The target is an HNH endonuclease from Tempevirinae.

Target sequence: MYIKKKMKCVSVNYACSGMFKPGEIYTAQKLKTSTGSFYVSNSKGHRMFLNGGEGTKVMAHAMVMAEFEEVKDENNKRVKHRFTDNHGDAIDVYKFGDRVFIDGTFECGRRPDFRSILTVDQVRKLADKLNDLADEIEYKQIHFN

Starting minibinder: SPSPPEEAEYQRSAKLAIKLMEEYLKEKEAELKAGKKLSTSQLQMVQDFRQNLKELRAGKRLNIDAILNGIAYVKSQ

Predicted structure:
């Protein structure tokens, strides 16, 4: 059970140039029950602890080996389009990679109860059928049949 | 004062650091016995690890994360 956060490498001490790359995003983690520092894995696969600068610096003695900054949630957010029905159920629609995700969530749920992953062609077919159904319903309402 | 879980966490990390420093020292001492010359930075790390081990064995509380970062540094060279 790990707590995780994203940390962007800002700078690397010259002596440590093969261990982290400035501009890259690393996963910092620790056990949820730990009172210690978060750690990141360097490019060689070794755990290094963010023990300085209030969790932003990897230090050995007085040497700052690398500096990081926390990546804010807004920098990693996907743009989701939410459609809520009258019963509190929701559909979230968003792109990820070359696919479109449609997530269904019952009554204020925090995780999707259903997920469909569609290609562009499947999305276009779905959109056409949704419009056809809406047109059909509107026609029936007008004509009392 | 540390809670029992915090003390247990410290002791686990201190044991790991002791083990890793002992392994590094055993390797470097064998290299010296074989006539290999160590760099100035390697000799400094040997001295630092010897001092850290002496202090930890005497019951002194050290910054274990800093020690483990130093170990990760030498393993990454």
């Amino acid at each position: 059970m790990y707590i995780k956060k994203k940390m962007k490498c800002v700078s690397v001490n010259y002596a440590c140039s093969g261990m982290f790359k400035p501009g890259e995003i690393y996963t910092a983690q620790k056990l949820k029950t730990s009172t210690g520092s978060f750690y990141v894995s360097n490019s060689k696969g070794h755990r290094m602890f963010l023990n300085g600068g209030e969790g932003t610096k990897v230090m050995a003695h007085a040497m700052v080996m690398a500096e990081f900054e926390e990546v804010k949630d807004e920098n990693n957010k996907r743009v989701k389009h939410r459609f809520t029905d009258n019963h509190g159920d929701a559909i979230d629609v968003y792109k990820f990679g070359d696919r479109v995700f449609i997530d269904g969530t019952f009554e204020c749920g925090r995780r999707p109860d259903f997920r469909s992953i569609l290609t562009v062609d499947q999305v276009r077919k779905l959109a056409d059928k949704l419009n056809d159904l809406a047109d059909e319903i509107e026609y029936k309402q007008i004509h009392f049949n | 004062s540390p809670s029992p879980p915090e003390e247990a966490e410290y002791q686990r990390s201190a044991k790991l650091a002791i083990k890793l420093m002992e392994e590094y020292l055993k390797e470097k001492e064998a290299e010296l016995k074989a006539g290999k010359k160590l760099s100035t930075s390697q000799l400094q790390m040997v001295q630092d690890f010897r001092q850290n081990l002496k202090e930890l064995r005497a019951g002194k509380r050290l910054n274990i994360d800093a020690i483990l970062n130093g170990i990760a540094y030498v393993k990454s060279q």

All structures and changes in binding described here come from computation, not from measurement.

## Mutant 1

Glu9Lys/Ala66Ser/Ser76Ala is expected to hurt binding badly, and no reliable complex emerges. In the starting binder, Glu9 hydrogen-bonds to target Ser34 and Thr35, while Ser76 bonds to target Asn42 and rests against Met19 and Lys44. Lysine reverses the charge of the former and alanine removes the hydroxyl of the latter, so either could be responsible. The starting design remains the parent.

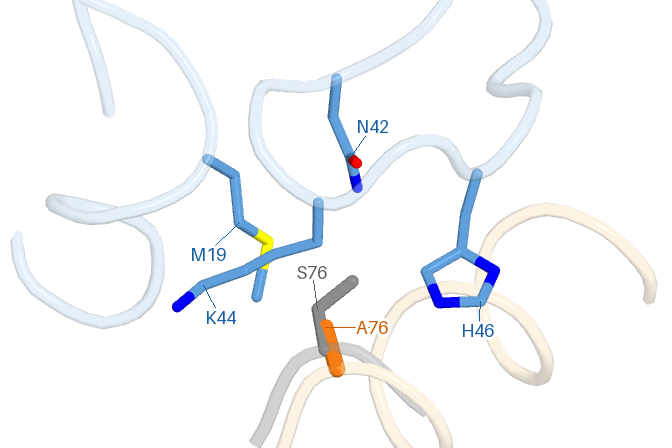
Ser76Ala overlaid on the parent's pose near target Met19, Asn42 and Lys44, with the old side chain gray, the new one orange and target residues blue. Here and below, any dashes link polar atoms that lie close in one sampled model; only those that persist from model to model count as bonds in the text.

## Mutant 2

Predicted affinity is higher with Asn63Arg/Ala66His. In the binder's third helix, Ala66 only grazed target Asn51, Met59, Ala60 and His61. Histidine packs against them all and hydrogen-bonds to Asn51 and the His61 backbone, suggesting that a polar ring suits this underfilled spot. Binder Arg63 merely brushes His61, and binder Asp65 switches its hydrogen bond from target Ser37 to Asn51. This mutant becomes the parent.

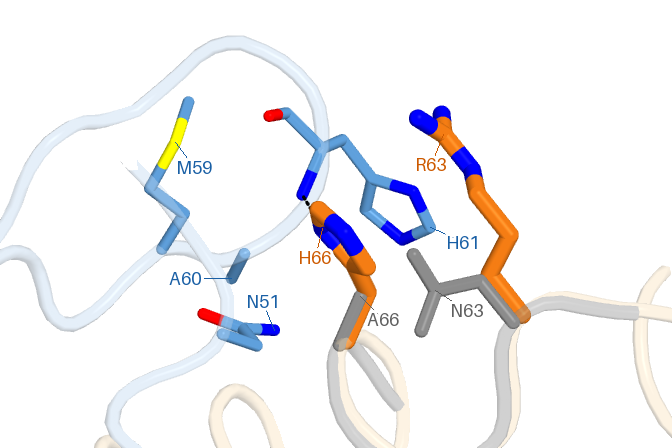
Ala66His and Asn63Arg beside target Asn51, Met59, Ala60 and His61.

## Mutant 3

Asp65His/Asn69Asp/Tyr73Trp has much lower predicted affinity and no dependable pose. The parent's Asn69 hydrogen-bonds to target Asn51 and the backbones of Phe49 and Met59. Aspartate has a similar shape, but cannot donate hydrogen bonds and brings a charge into a close-packed site. Tryptophan may also crowd target Ala15, Cys16, Met19 and Met65, where the tyrosine sits.

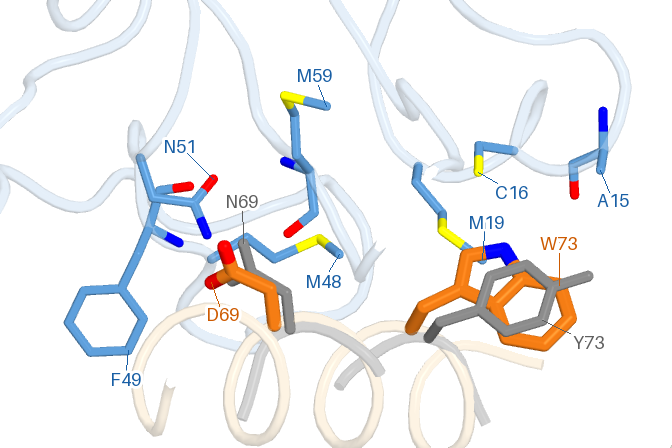
Asn69Asp and Tyr73Trp overlaid on the parent's pose near target Cys16, Met19, Phe49, Asn51 and Met59.

## Mutant 4

With Glu9Gln/Asp65Ser/Asn69Thr, predicted affinity falls steeply and the binder cannot be placed with confidence. The new residues are all polar, but polarity alone seems insufficient. Threonine is probably too short to reproduce the bonds of binder Asn69, and serine offers less than Asp65 to pack against target Phe49 and Asn51.

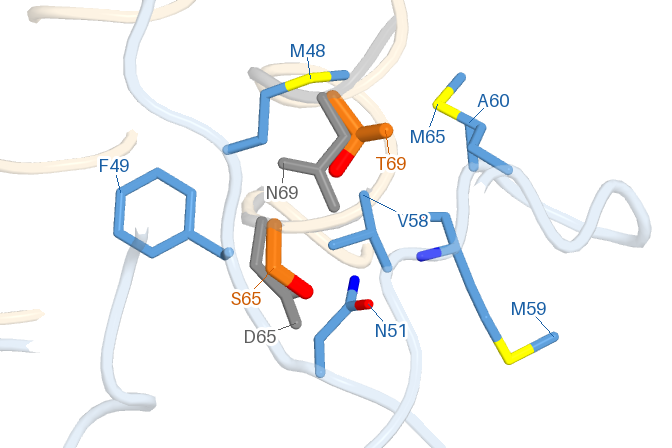
Asn69Thr and Asp65Ser overlaid on the parent's pose near target Phe49, Asn51 and Met59.

## Mutant 5

Asp48Ser/Ala72Gly is expected to hurt binding. Binder position 48 has no consistent target contact before or after. Binder Ala72, however, packs against target Met48, which glycine hardly reaches. Losing that methyl group, along with glycine's tendency to loosen a helix, is a plausible explanation.

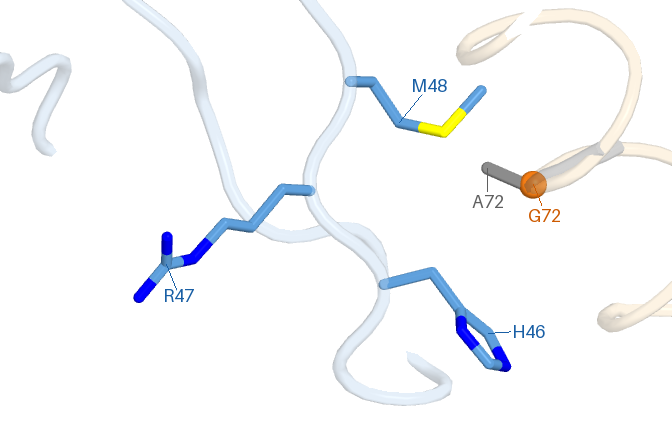
Ala72Gly beside target His46, Arg47 and Met48.

## Mutant 6

Predicted affinity is lower for Glu6Val/Leu68Ile. Binder residue 6 still meets target Thr35, and residue 68 still lies against target Phe49, so the contacts do not explain the decline. Both new side chains branch close to the backbone, which may sit less comfortably in a helix.

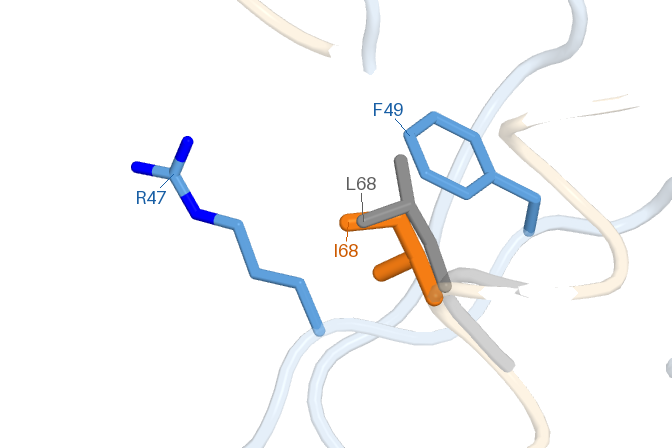
Leu68Ile beside target Arg47 and Phe49.

## Mutant 7

Glu9Asp/Arg63Phe/Gln77His also lowers predicted affinity. The shorter binder Asp9 keeps hydrogen bonds to target Thr35 but loses Ser34 and Gly36. Binder Phe63 finds no lasting partner, and Asp65 loses its bond to target Asn51. New packing by binder His77 on target Met19 apparently does not compensate.

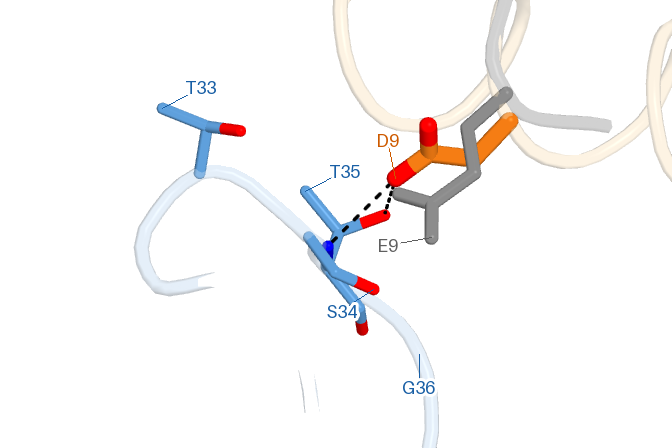
Glu9Asp beside target Ser34, Thr35 and Gly36.

## Mutant 8

A large drop in predicted affinity follows Glu6Lys/His66Tyr/Tyr73Glu. Binder Tyr66 still packs on target Asn51 and Met59 but makes none of histidine's hydrogen bonds. Binder Glu73 retains only target Ala15, giving up Cys16, Met19 and Met65; a carboxylate is probably a poor match for this sulfur-rich, nonpolar patch. Binder Lys6 also draws back from target Thr35.

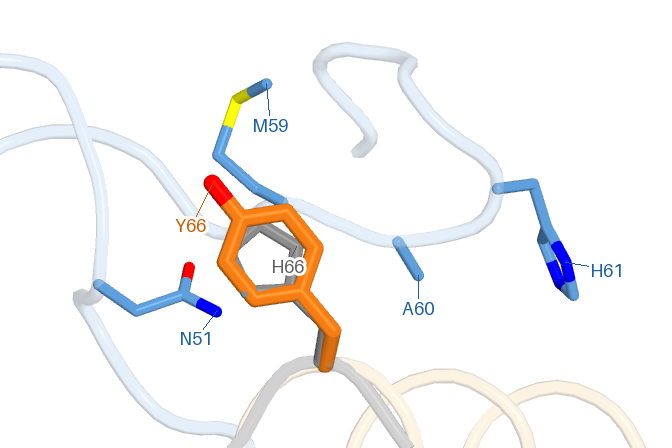
His66Tyr beside target Asn51, Met59, Ala60 and His61.

## Mutant 9

His66Tyr/Asn69Val/Tyr73Trp is expected to hurt greatly, leaving no trustworthy pose. Valine's side chain cannot form the bonds that binder Asn69 makes to target Phe49, Asn51 and Met59. The rings one helical turn to either side also grow, so lost hydrogen bonding and crowding may both contribute.

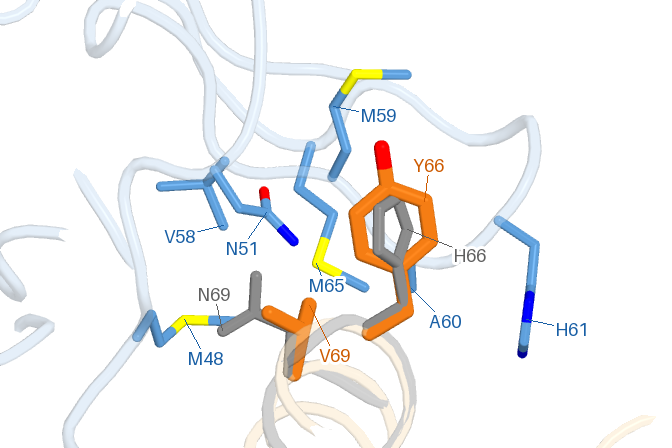
His66Tyr and Asn69Val overlaid on the parent's pose near target Met48, Asn51, Met59 and His61.

## Mutant 10

For Glu6Lys/His66Phe/Ala72Met, predicted affinity is far lower and the binder's placement is uncertain. Phenylalanine lacks the ring nitrogens that let binder His66 bond to target Asn51 and His61. Methionine may be too long where alanine already touches target Met48, though the effects cannot be separated.

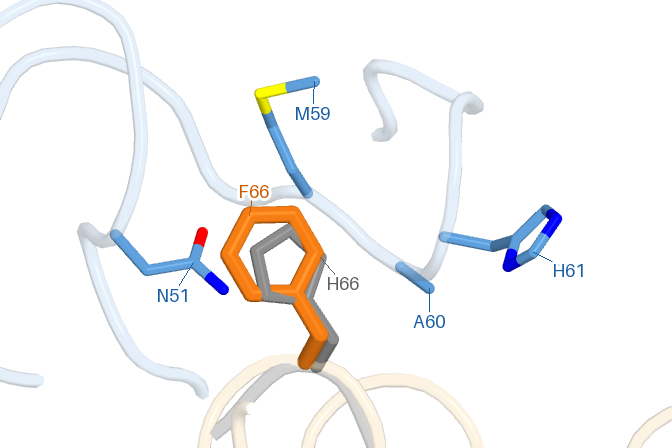
His66Phe near target Asn51, Met59, Ala60 and His61.

## Mutant 11

Asn69Leu/Lys75Ser/Ser76Leu sharply reduces predicted affinity and yields no convincing complex. Leucine roughly matches the size of binder Asn69 but lacks its amide. Further along the helix, the mutant removes the hydroxyl that bonds to target Asn42 and shortens the side chain resting on target His46. Any of these losses could matter.

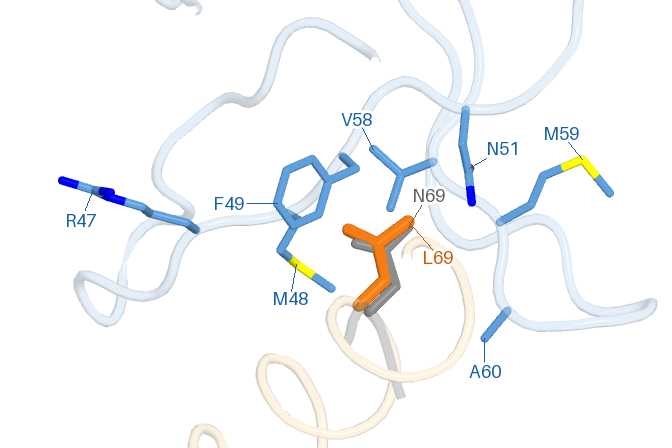
Asn69Leu overlaid on the parent's pose near target Met48, Phe49, Asn51 and Met59.

## Mutant 12

Glu6Arg/Arg63Tyr is expected to weaken binding. Neither new residue stays in contact with the target, whereas binder Glu6 packed on target Thr35 and Arg63 skimmed His61. Binder Asp65 again loses its bond to target Asn51. These bulky replacements seem to give up peripheral contacts for nothing in return.

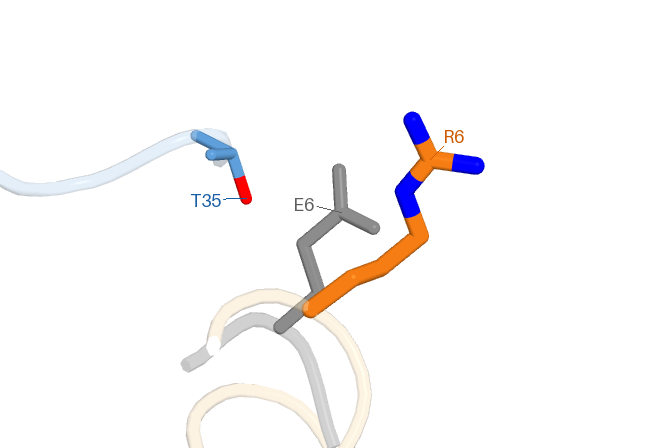
Glu6Arg near target Thr35.

## Mutant 13

Met45Phe/Leu68Lys/Tyr73Phe is expected to help. In the binder's second helix, Met45 had no stable target contact, but phenylalanine packs against target Ala15, Cys16, Met63 and Met65. Binder Phe73 stays on target Cys16, Met19 and Met65, so the rings share a nonpolar patch. Binder Lys68 keeps the contact with target Phe49, probably through its hydrocarbon stem.

Nearby, binder Ser39 and Gln44 now pack on target Tyr14 and Met63, respectively, and binder Ser41 hydrogen-bonds to target Asn13. The first helix loses contacts with target Ser34 and Thr35. Recruiting the second helix likely outweighs that loss, although no substitution is tested alone. This mutant is the new parent.

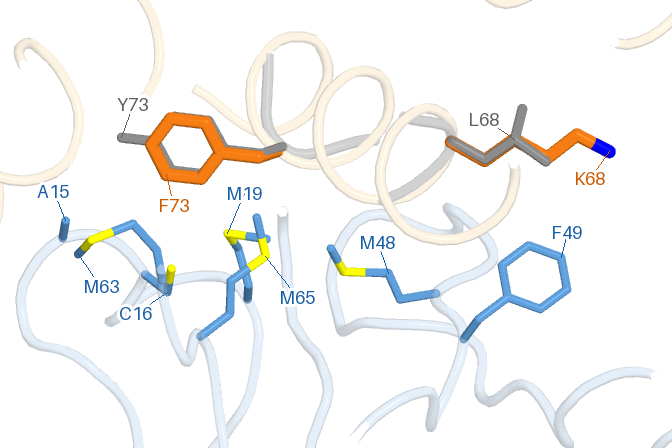
Tyr73Phe and Leu68Lys beside target Cys16, Met19, Phe49 and Met65.

## Mutant 14

Predicted affinity is much lower with Asp48Ser/Lys60Glu. In this parent, binder Asp48 packs on target Met63; the serine only brushes His61. The contacts of binder Ser39, Ser41 and Gln44 disappear too. Binder position 60 makes no steady target contact, but its charge reversal might indirectly shift the second helix.

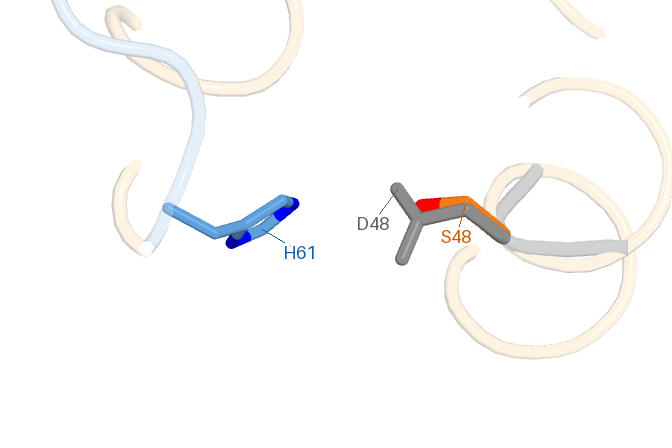
Asp48Ser near target His61, with the parent overlaid on the mutant's pose.

## Mutant 15

Asp48Glu/Gln77Arg leaves predicted affinity about the same. The longer binder Glu48 keeps target Met63, adds His61 and Ala62, and hydrogen-bonds to the Ala62 backbone. Binder Arg77, like the glutamine, only skims the surface. The extra contacts bring no clear benefit, perhaps because ordering a flexible, charged side chain has a cost. The parent is retained.

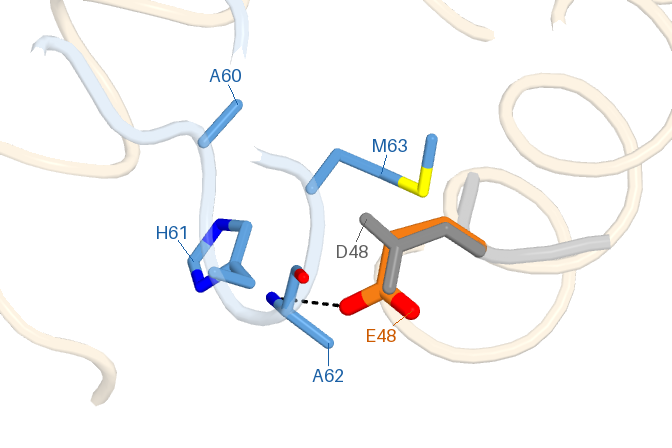
Asp48Glu beside target His61, Ala62 and Met63.

## Mutant 16

Asn69Met/Gln77Ser is expected to hurt severely, and no credible pose is found. Binder Gln77 scarcely meets the target, which points to position 69 as the likelier cause. Methionine could in principle pack against target Met48 and Phe49, but it cannot replace the amide's bonds to Asn51 and the target backbone.

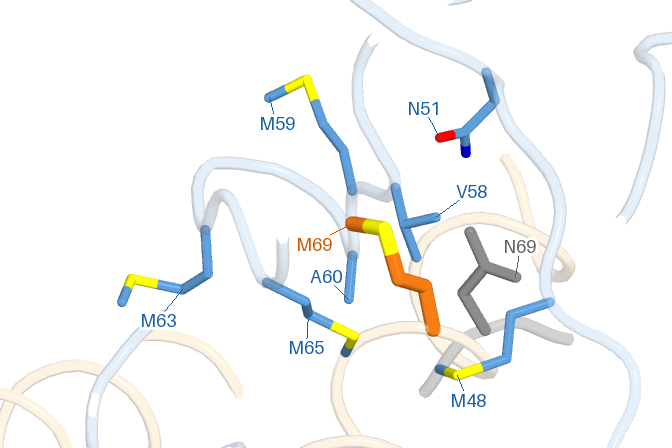
Asn69Met overlaid on the parent's pose near target Met48, Asn51 and Met59.

## Mutant 17

Predicted affinity plunges with Asp48Glu/Leu62Met/Ala72Phe, again without a reliable pose. Binder Glu48 was tolerated in mutant 15, so suspicion falls on the other substitutions. Methionine may alter how binder residue 62 meets target His61, and a phenyl ring probably overfills alanine's space against target Met48.

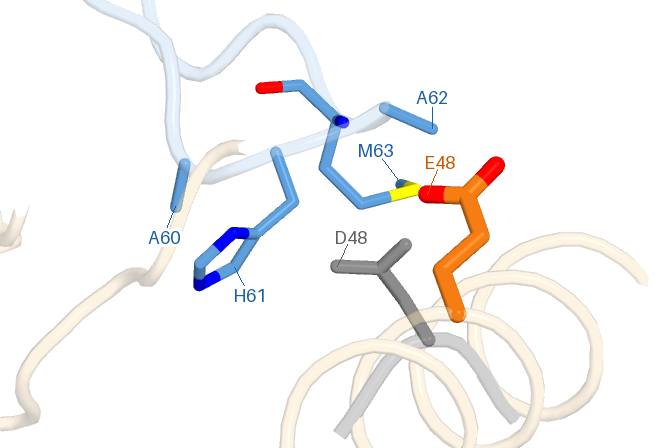
Asp48Glu overlaid on the parent's pose near target His61, Ala62 and Met63.

## Mutant 18

Asp48Ser/Asn52Ala/Lys75Leu raises predicted affinity. Binder Ser48 keeps the contact with target Met63, and binder Leu75 takes over from lysine against target His46. Binder Ala52 gives up asparagine's hydrogen bond to target His61 but still packs there, while the binder's own Phe49 gains contact with that histidine and its Leu62 loses it. Binder Arg63 now bonds to the backbone of target Asn51.

Smaller side chains may together let the second helix settle more snugly. Asp48Ser also appeared in mutants 5 and 14, so its effect seems to depend on the accompanying substitutions. This mutant becomes the parent.

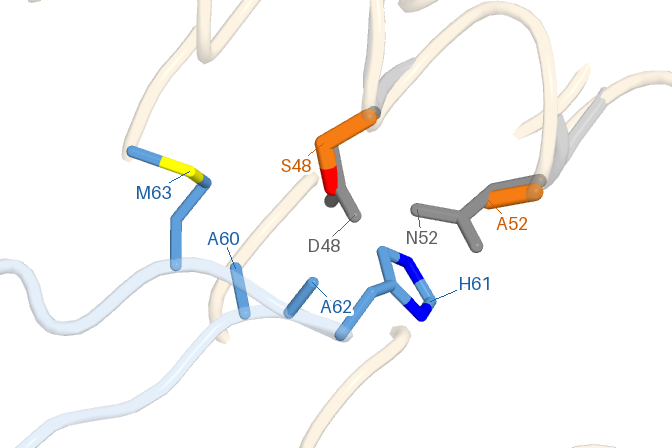
Asp48Ser and Asn52Ala beside target His61, Ala62 and Met63.

## Mutant 19

Predicted affinity is essentially unchanged by Ala17Gly/Gln44Arg. Binder position 17 stays out of the interface, and Arg44 packs on target Met63 as the glutamine did. That contact probably relies on the side chain's stem more than its tip. The parent stays.

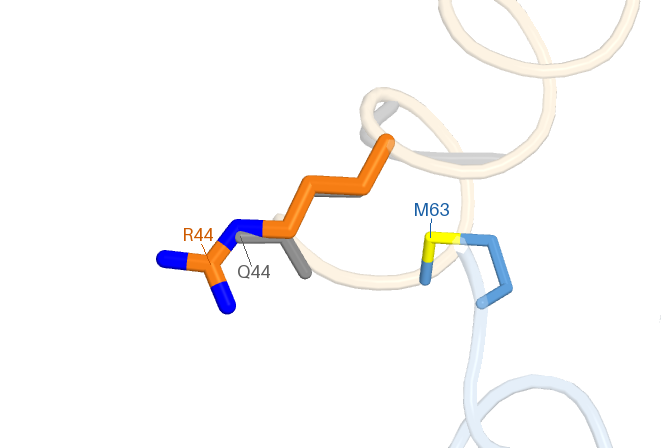
Gln44Arg beside target Met63.

## What the predictions favor

The best design is mutant 18, which carries Met45Phe/Asp48Ser/Asn52Ala/Asn63Arg/Ala66His/Leu68Lys/Tyr73Phe/Lys75Leu. Its interface is confidently modelled, and its predicted affinity is far higher than that of the starting binder.

Final sequence: SPSPPEEAEYQRSAKLAIKLMEEYLKEKEAELKAGKKLSTSQLQFVQSFRQALKELRAGKRLRIDHIKNGIAFVLSQ

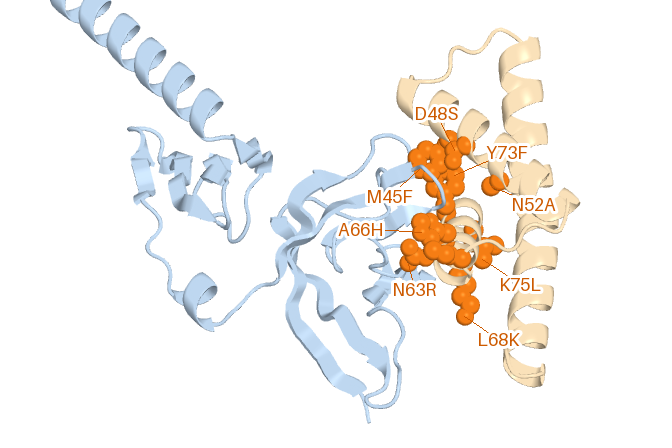
The final complex, with the target pale blue, the binder pale orange and side chains that differ from the start as orange spheres.

The predictions favor a polar center on the binder's third helix. Binder Asn69 bonds to target Asn51 and the backbones of Phe49 and Met59, while binder His66 packs on target Met59 and bonds to the His61 backbone. Beside them, they favor phenylalanines at binder positions 45 and 73, covering target Ala15, Cys16, Met19, Met63 and Met65.

Small side chains suit the close approaches: binder Ala72 against target Met48, Ala52 against His61, and Ser76, whose hydroxyl bonds to Asn42. The rim appears more tolerant, with leucine or lysine serving at binder positions 68 and 75, and glutamine or arginine at 44.

The predictions argue against replacing binder Asn69, exchanging His66 for tyrosine or phenylalanine, shrinking or greatly enlarging Ala72, and putting a charge or tryptophan at binder position 73. Because every mutant combines substitutions, each of these preferences is an inference.